User: The target is a plasmid stabilization protein from Flavobacteriales.

Target sequence: MKPIFWSKESIVSIQNIYDYIVEKSPQNADLVVDTLFDLGDKLNIFPEKNPKEPLYNQDSIKFFPKWNFKIVYRIEKDRIYILDVFSTLKNPKNFRI

Starting minibinder sequence: NMTNAELIKEFKATAFMIADITWRGINLGLLDPLEKRLHELRSKLSQETTKEALIEVIKAYAKAKRARTKALKKAGIKPPKNN

Predicted complex (target, then binder):
Amino acid sequence: MKPIFWSKESIVSIQNIYDYIVEKSPQNADLVVDTLFDLGDKLNIFPEKNPKEPLYNQDSIKFFPKWNFKIVYRIEKDRIYILDVFSTLKNPKNFRI
Amino acid sequence: NMTNAELIKEFKATAFMIADITWRGINLGLLDPLEKRLHELRSKLSQETTKEALIEVIKAYAKAKRARTKALKKAGIKPPKNN
């Protein structure tokens, strides 16, 4: 299986997500971050099964949805490269588990 | 140059100092330079850093930023904008 690499942009995005949720619920913030990292680390199992990310519109760039987030990644020759983590809400303050 | 392990160790120690200052309510003038140091240490971590270490850094950084903001508000000091 190809190794998983997390871009600096994806780490910053997860930090911002954690910062946003932790104000209301430290327990939910912990759960979200732990879950997003766990799901991202499994993207190399069946990387081609997930849909193409419309924003990038390239066959090699896929996304995996969880809750109100999506993990966007690129399938490269030698690795799975996680490009970013996006909120699917217009207002991420309304995040719920 | 520091290794990722050394950076994480110093990151945790720096975050602990912020928490201690916040809890005691003394030496509040140290909070801004300590938060700057946390930002600098996080920016130096390489992509080879383990998932578990990244999770620890994310949680510790958020906790330290929240503690600083809370301590400044309690002291009547307006917190500055992030980055």

Reply: All structures and binding changes here are computed predictions, not laboratory measurements.

User: Does R42A impair binding to the target?

Reply: Yes, predicted binding is impaired. R42, on the binder's second helix, hydrogen bonds to target Q15. Alanine's side chain cannot make that bond, which may be why the variant has no reliable placement. The starting design remains the reference.

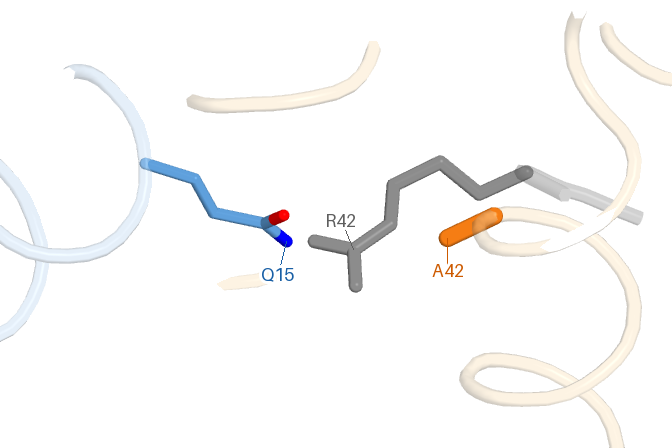
R42A beside target Q15, with the old side chain gray, the new one orange and target residues blue. Dashes in these pictures mark polar contacts in a single prediction; the text follows the consensus of the predictions, so the two can differ.

User: Will A62L let the binder engage the target more strongly?

Reply: No, less strongly, according to the prediction. A62, on the binder's third helix, rests against target Y18. With leucine the docking becomes uncertain, suggesting too little room for a bulky side chain.

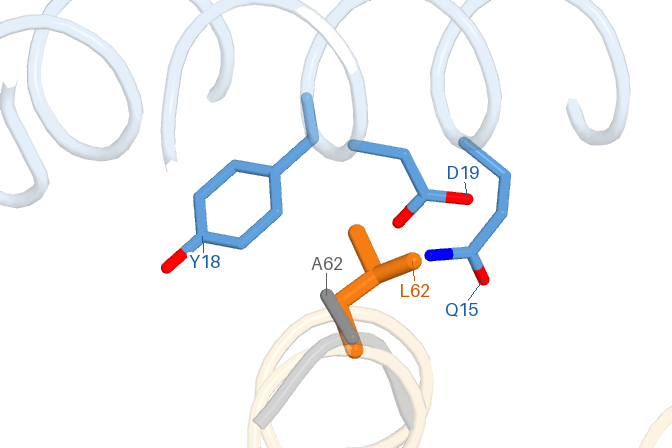
A62L laid onto the earlier design's pose, with target Q15, Y18 and D19.

User: What does S43D do to the binder's affinity?

Reply: Nothing meaningful; predicted affinity holds steady. Serine and aspartate at this second-helix position both merely graze target K8, so the added negative charge apparently gains nothing. The reference keeps S43.

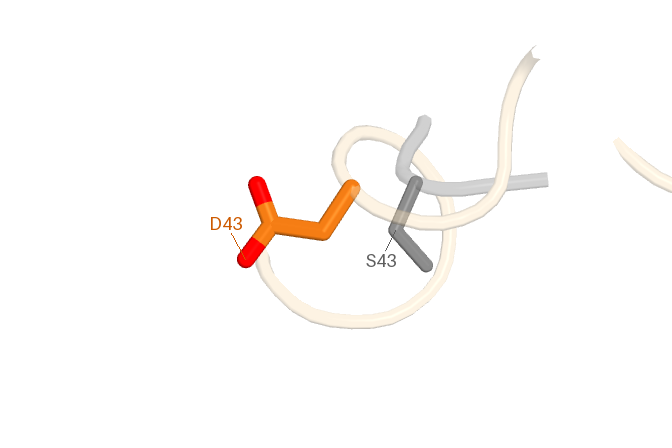
S43D, with no target residue close enough to draw.

User: What happens to affinity when I58T is introduced?

Reply: Predicted affinity falls. On the binder's third helix, I58 nestles among target I14, Q15, Y18 and F37, with a backbone hydrogen bond to Q15. Smaller, polar threonine probably fills this largely hydrophobic patch poorly, and no dependable complex emerges.

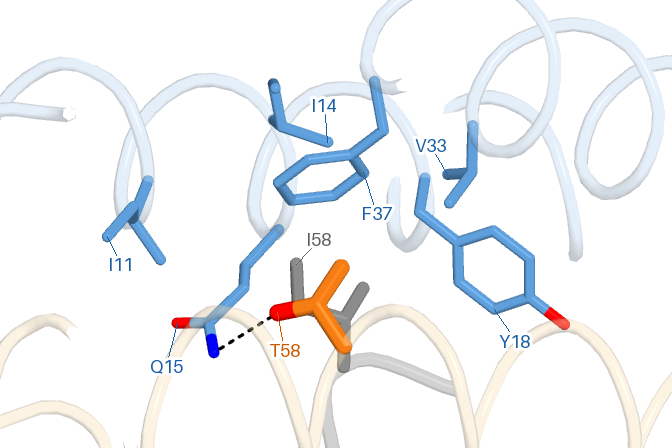
I58T among target I11, I14, Q15, Y18, V33 and F37.

User: Is the N1H+A19L variant a weaker or stronger partner?

Reply: Much stronger, the prediction suggests, and it becomes the reference. Binder position 1 lies in a loop and position 19 in the first helix. Neither touches the target consistently before or after, so the contacts do not explain the gain, and neither mutation can be credited alone.

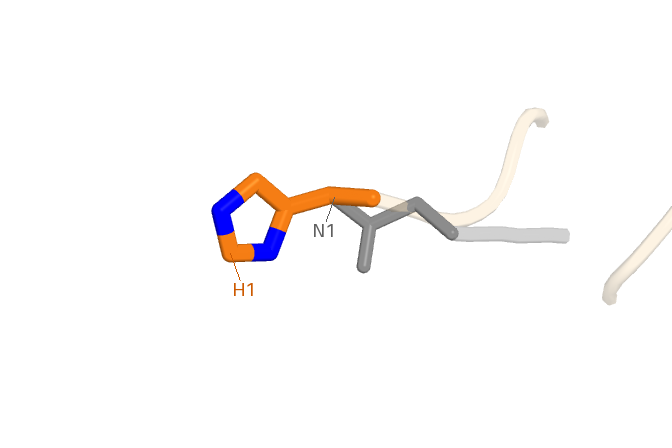
N1H, with no target residue near enough to show.

User: Does R42L+K51N impair binding?

Reply: Yes, modelled binding is severely impaired. In the reference, binder R42 hydrogen bonds to target Q15, while third-helix K51 lies against target F37 and forms a salt bridge with D41. The variant has no settled position. Losing either set of contacts could contribute.

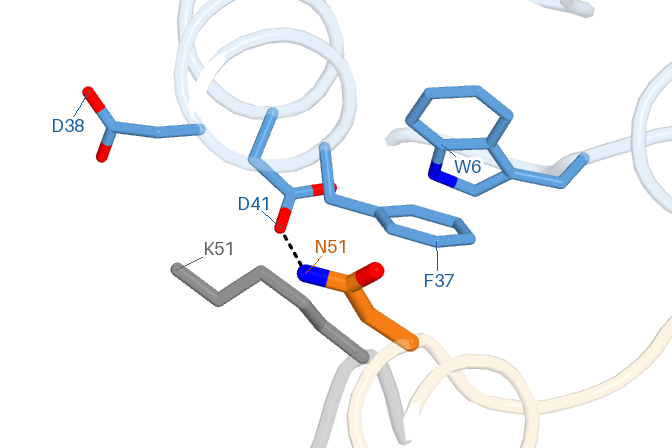
K51N with target W6, F37, D38 and D41.

User: Will K59A+Y61Q let the binder engage more strongly?

Reply: No, it is predicted to engage far less strongly. On the binder's third helix, K59 leans on target Y18 and forms salt bridges with D30 and D34, while Y61 covers target Q15. Removing both a positive charge and an aromatic ring leaves the docking unreliable, and their effects cannot be separated.

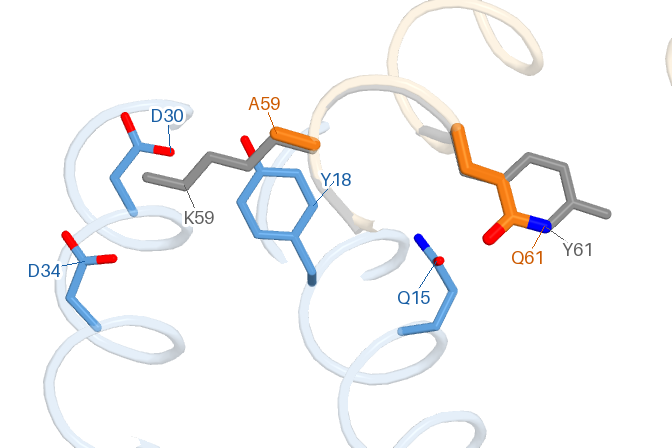
K59A+Y61Q laid onto the earlier design's pose, with target Q15, Y18, D30 and D34.

User: What does L54F do to affinity?

Reply: It sharply lowers predicted affinity. L54, on the binder's third helix, fits against target I11 and F37. Phenylalanine is also hydrophobic, but its larger, rigid ring may suit the space poorly, and the variant finds no convincing placement.

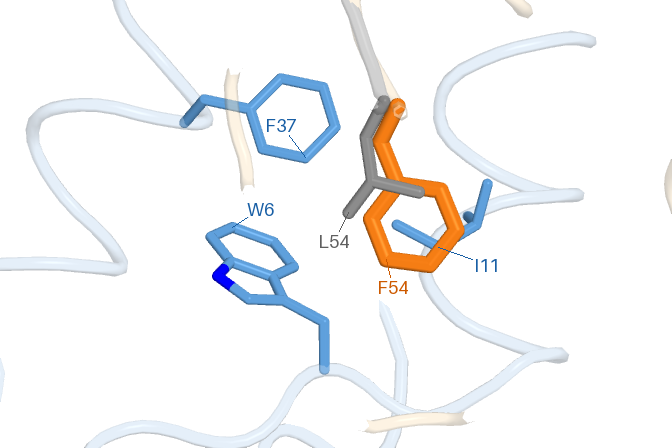
L54F with target W6, I11 and F37.

User: What happens to affinity with S43W+V57N?

Reply: Computed affinity falls steeply. Binder S43 has a backbone hydrogen bond with target K8 in this reference, and third-helix V57 just brushes target Q15. The variant's docking is uncertain. Tryptophan might crowd the interface, or asparagine might destabilize its helix, but neither is tested alone.

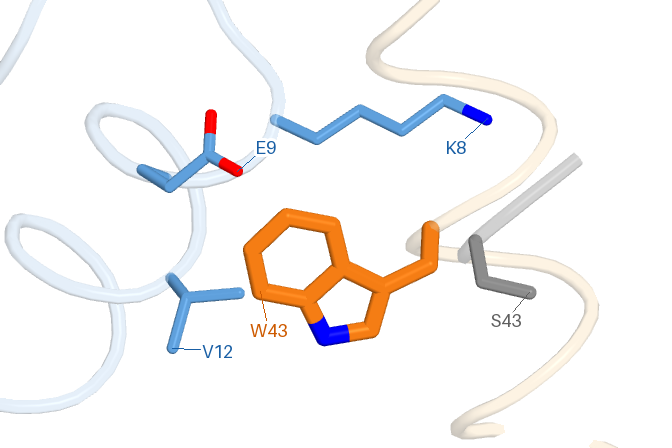
S43W laid onto the earlier design's pose, with target K8, E9 and V12.

User: Is the N83D variant a weaker or stronger partner?

Reply: Apparently neither, judging by the prediction. N83, in the binder's terminal loop, only skims target N16, and aspartate makes no lasting contact. The position seems peripheral, and the reference keeps N83.

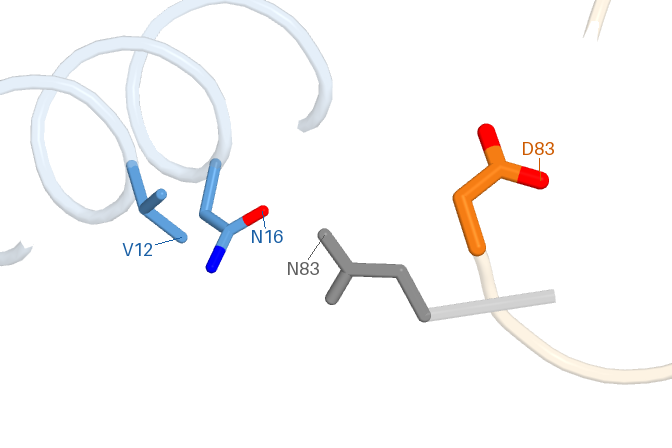
N83D near target V12 and N16.

User: Does K59E impair binding?

Reply: Yes, binding is expected to suffer greatly. Binder K59 pairs with target D30 and D34 and rests on Y18. Glutamate would put a negative charge beside those two acids, and repulsion plausibly explains why no reliable complex is found.

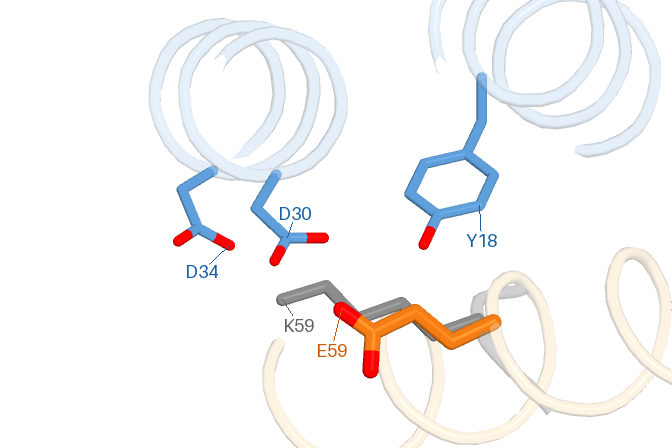
K59E with target Y18, D30 and D34.

User: Will K65Q let the binder engage more strongly?

Reply: No, far less strongly in the prediction. K65, on the binder's third helix, forms a salt bridge with target D19. Neutral glutamine holds no steady contact, and binder K59 also loses its packing against target D30. Polarity alone seems a poor substitute for positive charge here.

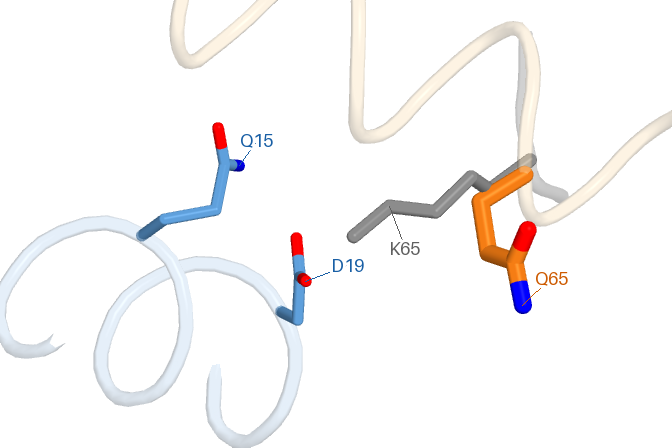
K65Q with target Q15 and D19.

User: What does A62S do to affinity?

Reply: It raises predicted affinity, and the variant becomes the reference. Serine keeps the contact with target Y18 and adds a hydrogen bond to target D19, although binder R66 loses a salt bridge with target E23. A small hydroxyl group apparently fits where leucine's bulk does not.

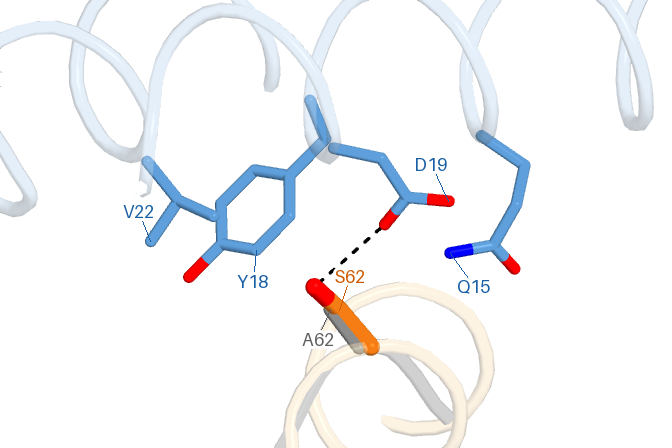
A62S with target Q15, Y18, D19 and V22.

User: What happens to affinity when L54F is introduced into this reference?

Reply: Predicted affinity falls. Binder L54 now touches target W6, I11 and F37. Phenylalanine keeps I11 and F37 but loses W6, and the salt bridge from binder K51 to target D41 disappears. Leucine's shape seems the better fit in both backgrounds.

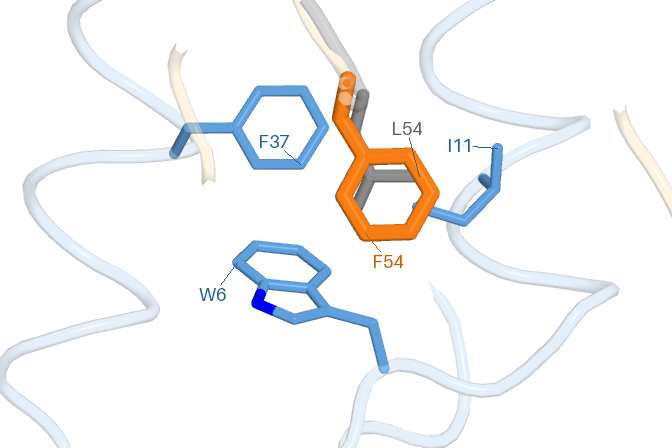
L54F beside target W6, I11 and F37.

User: Is the I58N+S62D variant a weaker or stronger partner?

Reply: Much weaker, by prediction. Binder I58 sits among target I14, Q15, Y18 and F37, while S62 touches target Y18 and hydrogen bonds to D19. The variant cannot be placed reliably. A polar amide in the hydrophobic patch, an acid beside target D19, or both could be responsible.

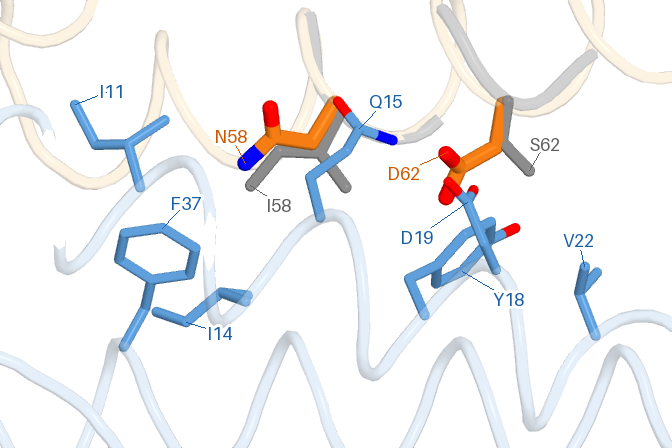
I58N+S62D laid onto the earlier design's pose, with target I11, I14, Q15, Y18, D19, V22 and F37.

User: Does Q47L impair binding?

Reply: No, it improves predicted binding and joins the reference. Q47, on the binder's third helix, lies against target F5 and hydrogen bonds to R79. Leucine instead rests against target D41, and the binder shifts. On its first helix, I18 now meets target K8, and L19 meets target I11 and V12.

The shift costs the hydrogen bonds from binder R42 to target Q15 and binder S43 to target K8, plus the salt bridge from binder K51 to target D41. The gain may therefore reflect the whole rearrangement more than leucine's own contact.

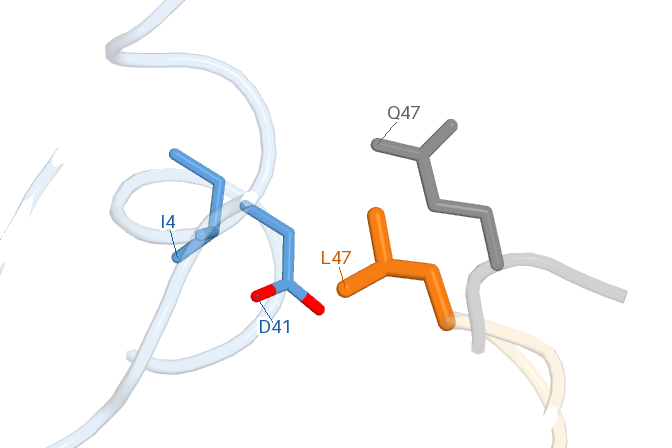
Q47L with the old binder laid onto the new pose, showing target I4 and D41.

User: Will K51E let the binder engage more strongly?

Reply: No, modelled binding is far weaker. Binder K51 lies against target F37 and now pairs with D38. Glutamate sits close to the negative charges of target D38 and D41, which probably repel it. The binder shifts, and its W23 gains contact with target N16. However, binder E35 loses its salt bridge with target K8, and binder H39 loses both its hydrogen bond to the target's W6 backbone and its packing against Y81.

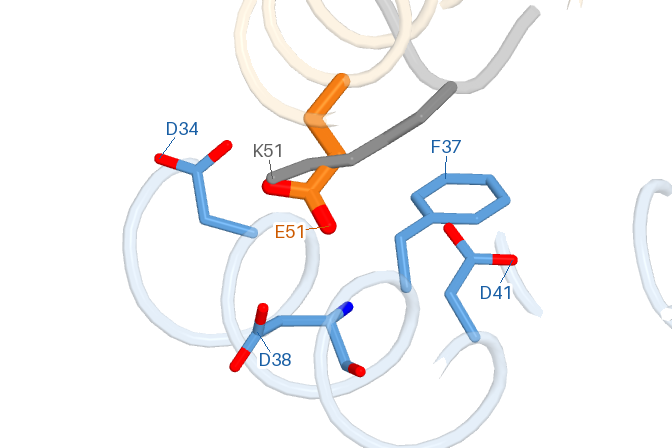
K51E with target D34, F37, D38 and D41.

User: Which design is best overall, and what does this target want from a binder?

Reply: The best is N1H+A19L+Q47L+A62S, predicted to bind far better than the start, with a confidently modelled interface.

Its sequence: HMTNAELIKEFKATAFMILDITWRGINLGLLDPLEKRLHELRSKLSLETTKEALIEVIKAYSKAKRARTKALKKAGIKPPKNN

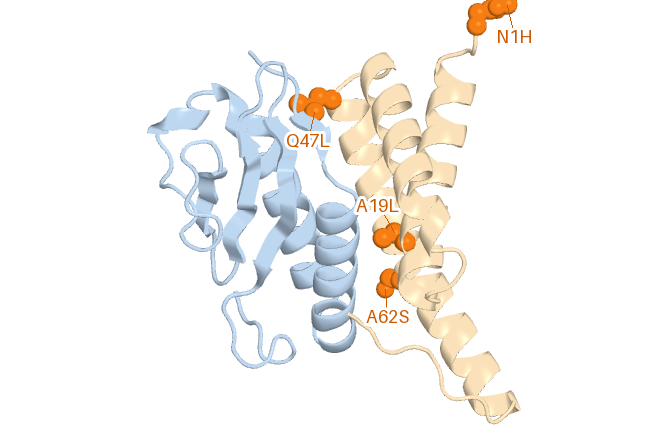
The whole final complex, with the target pale blue, the binder pale orange and side chains that differ from the start as orange spheres.

The predictions favor a third helix with an aliphatic center. Binder L54, I55 and I58 gather around target F37 and between them reach I11, I14, Y18 and V33. Around this center, they favor lysines facing the target's acids: binder K51 with D38, K59 with D30 and K65 with D19. Binder position 62 does best with serine, a small hydrogen-bond donor beside target Y18 and D19, and position 47 does better with leucine than glutamine.

The other helices widen the modelled interface, though most of their contacts are not tested individually. Binder L19 covers target I11, V12 and Q15, binder D32 and E35 pair with target K8, and binder H39 and R42 hydrogen bond to the target's strand backbone at W6 and I4.

The predictions disfavor acids at binder positions 51 and 59, a neutral glutamine at 65, an aromatic ring at 54, a smaller polar residue at 58, bulk at 62, and trimming R42 to alanine.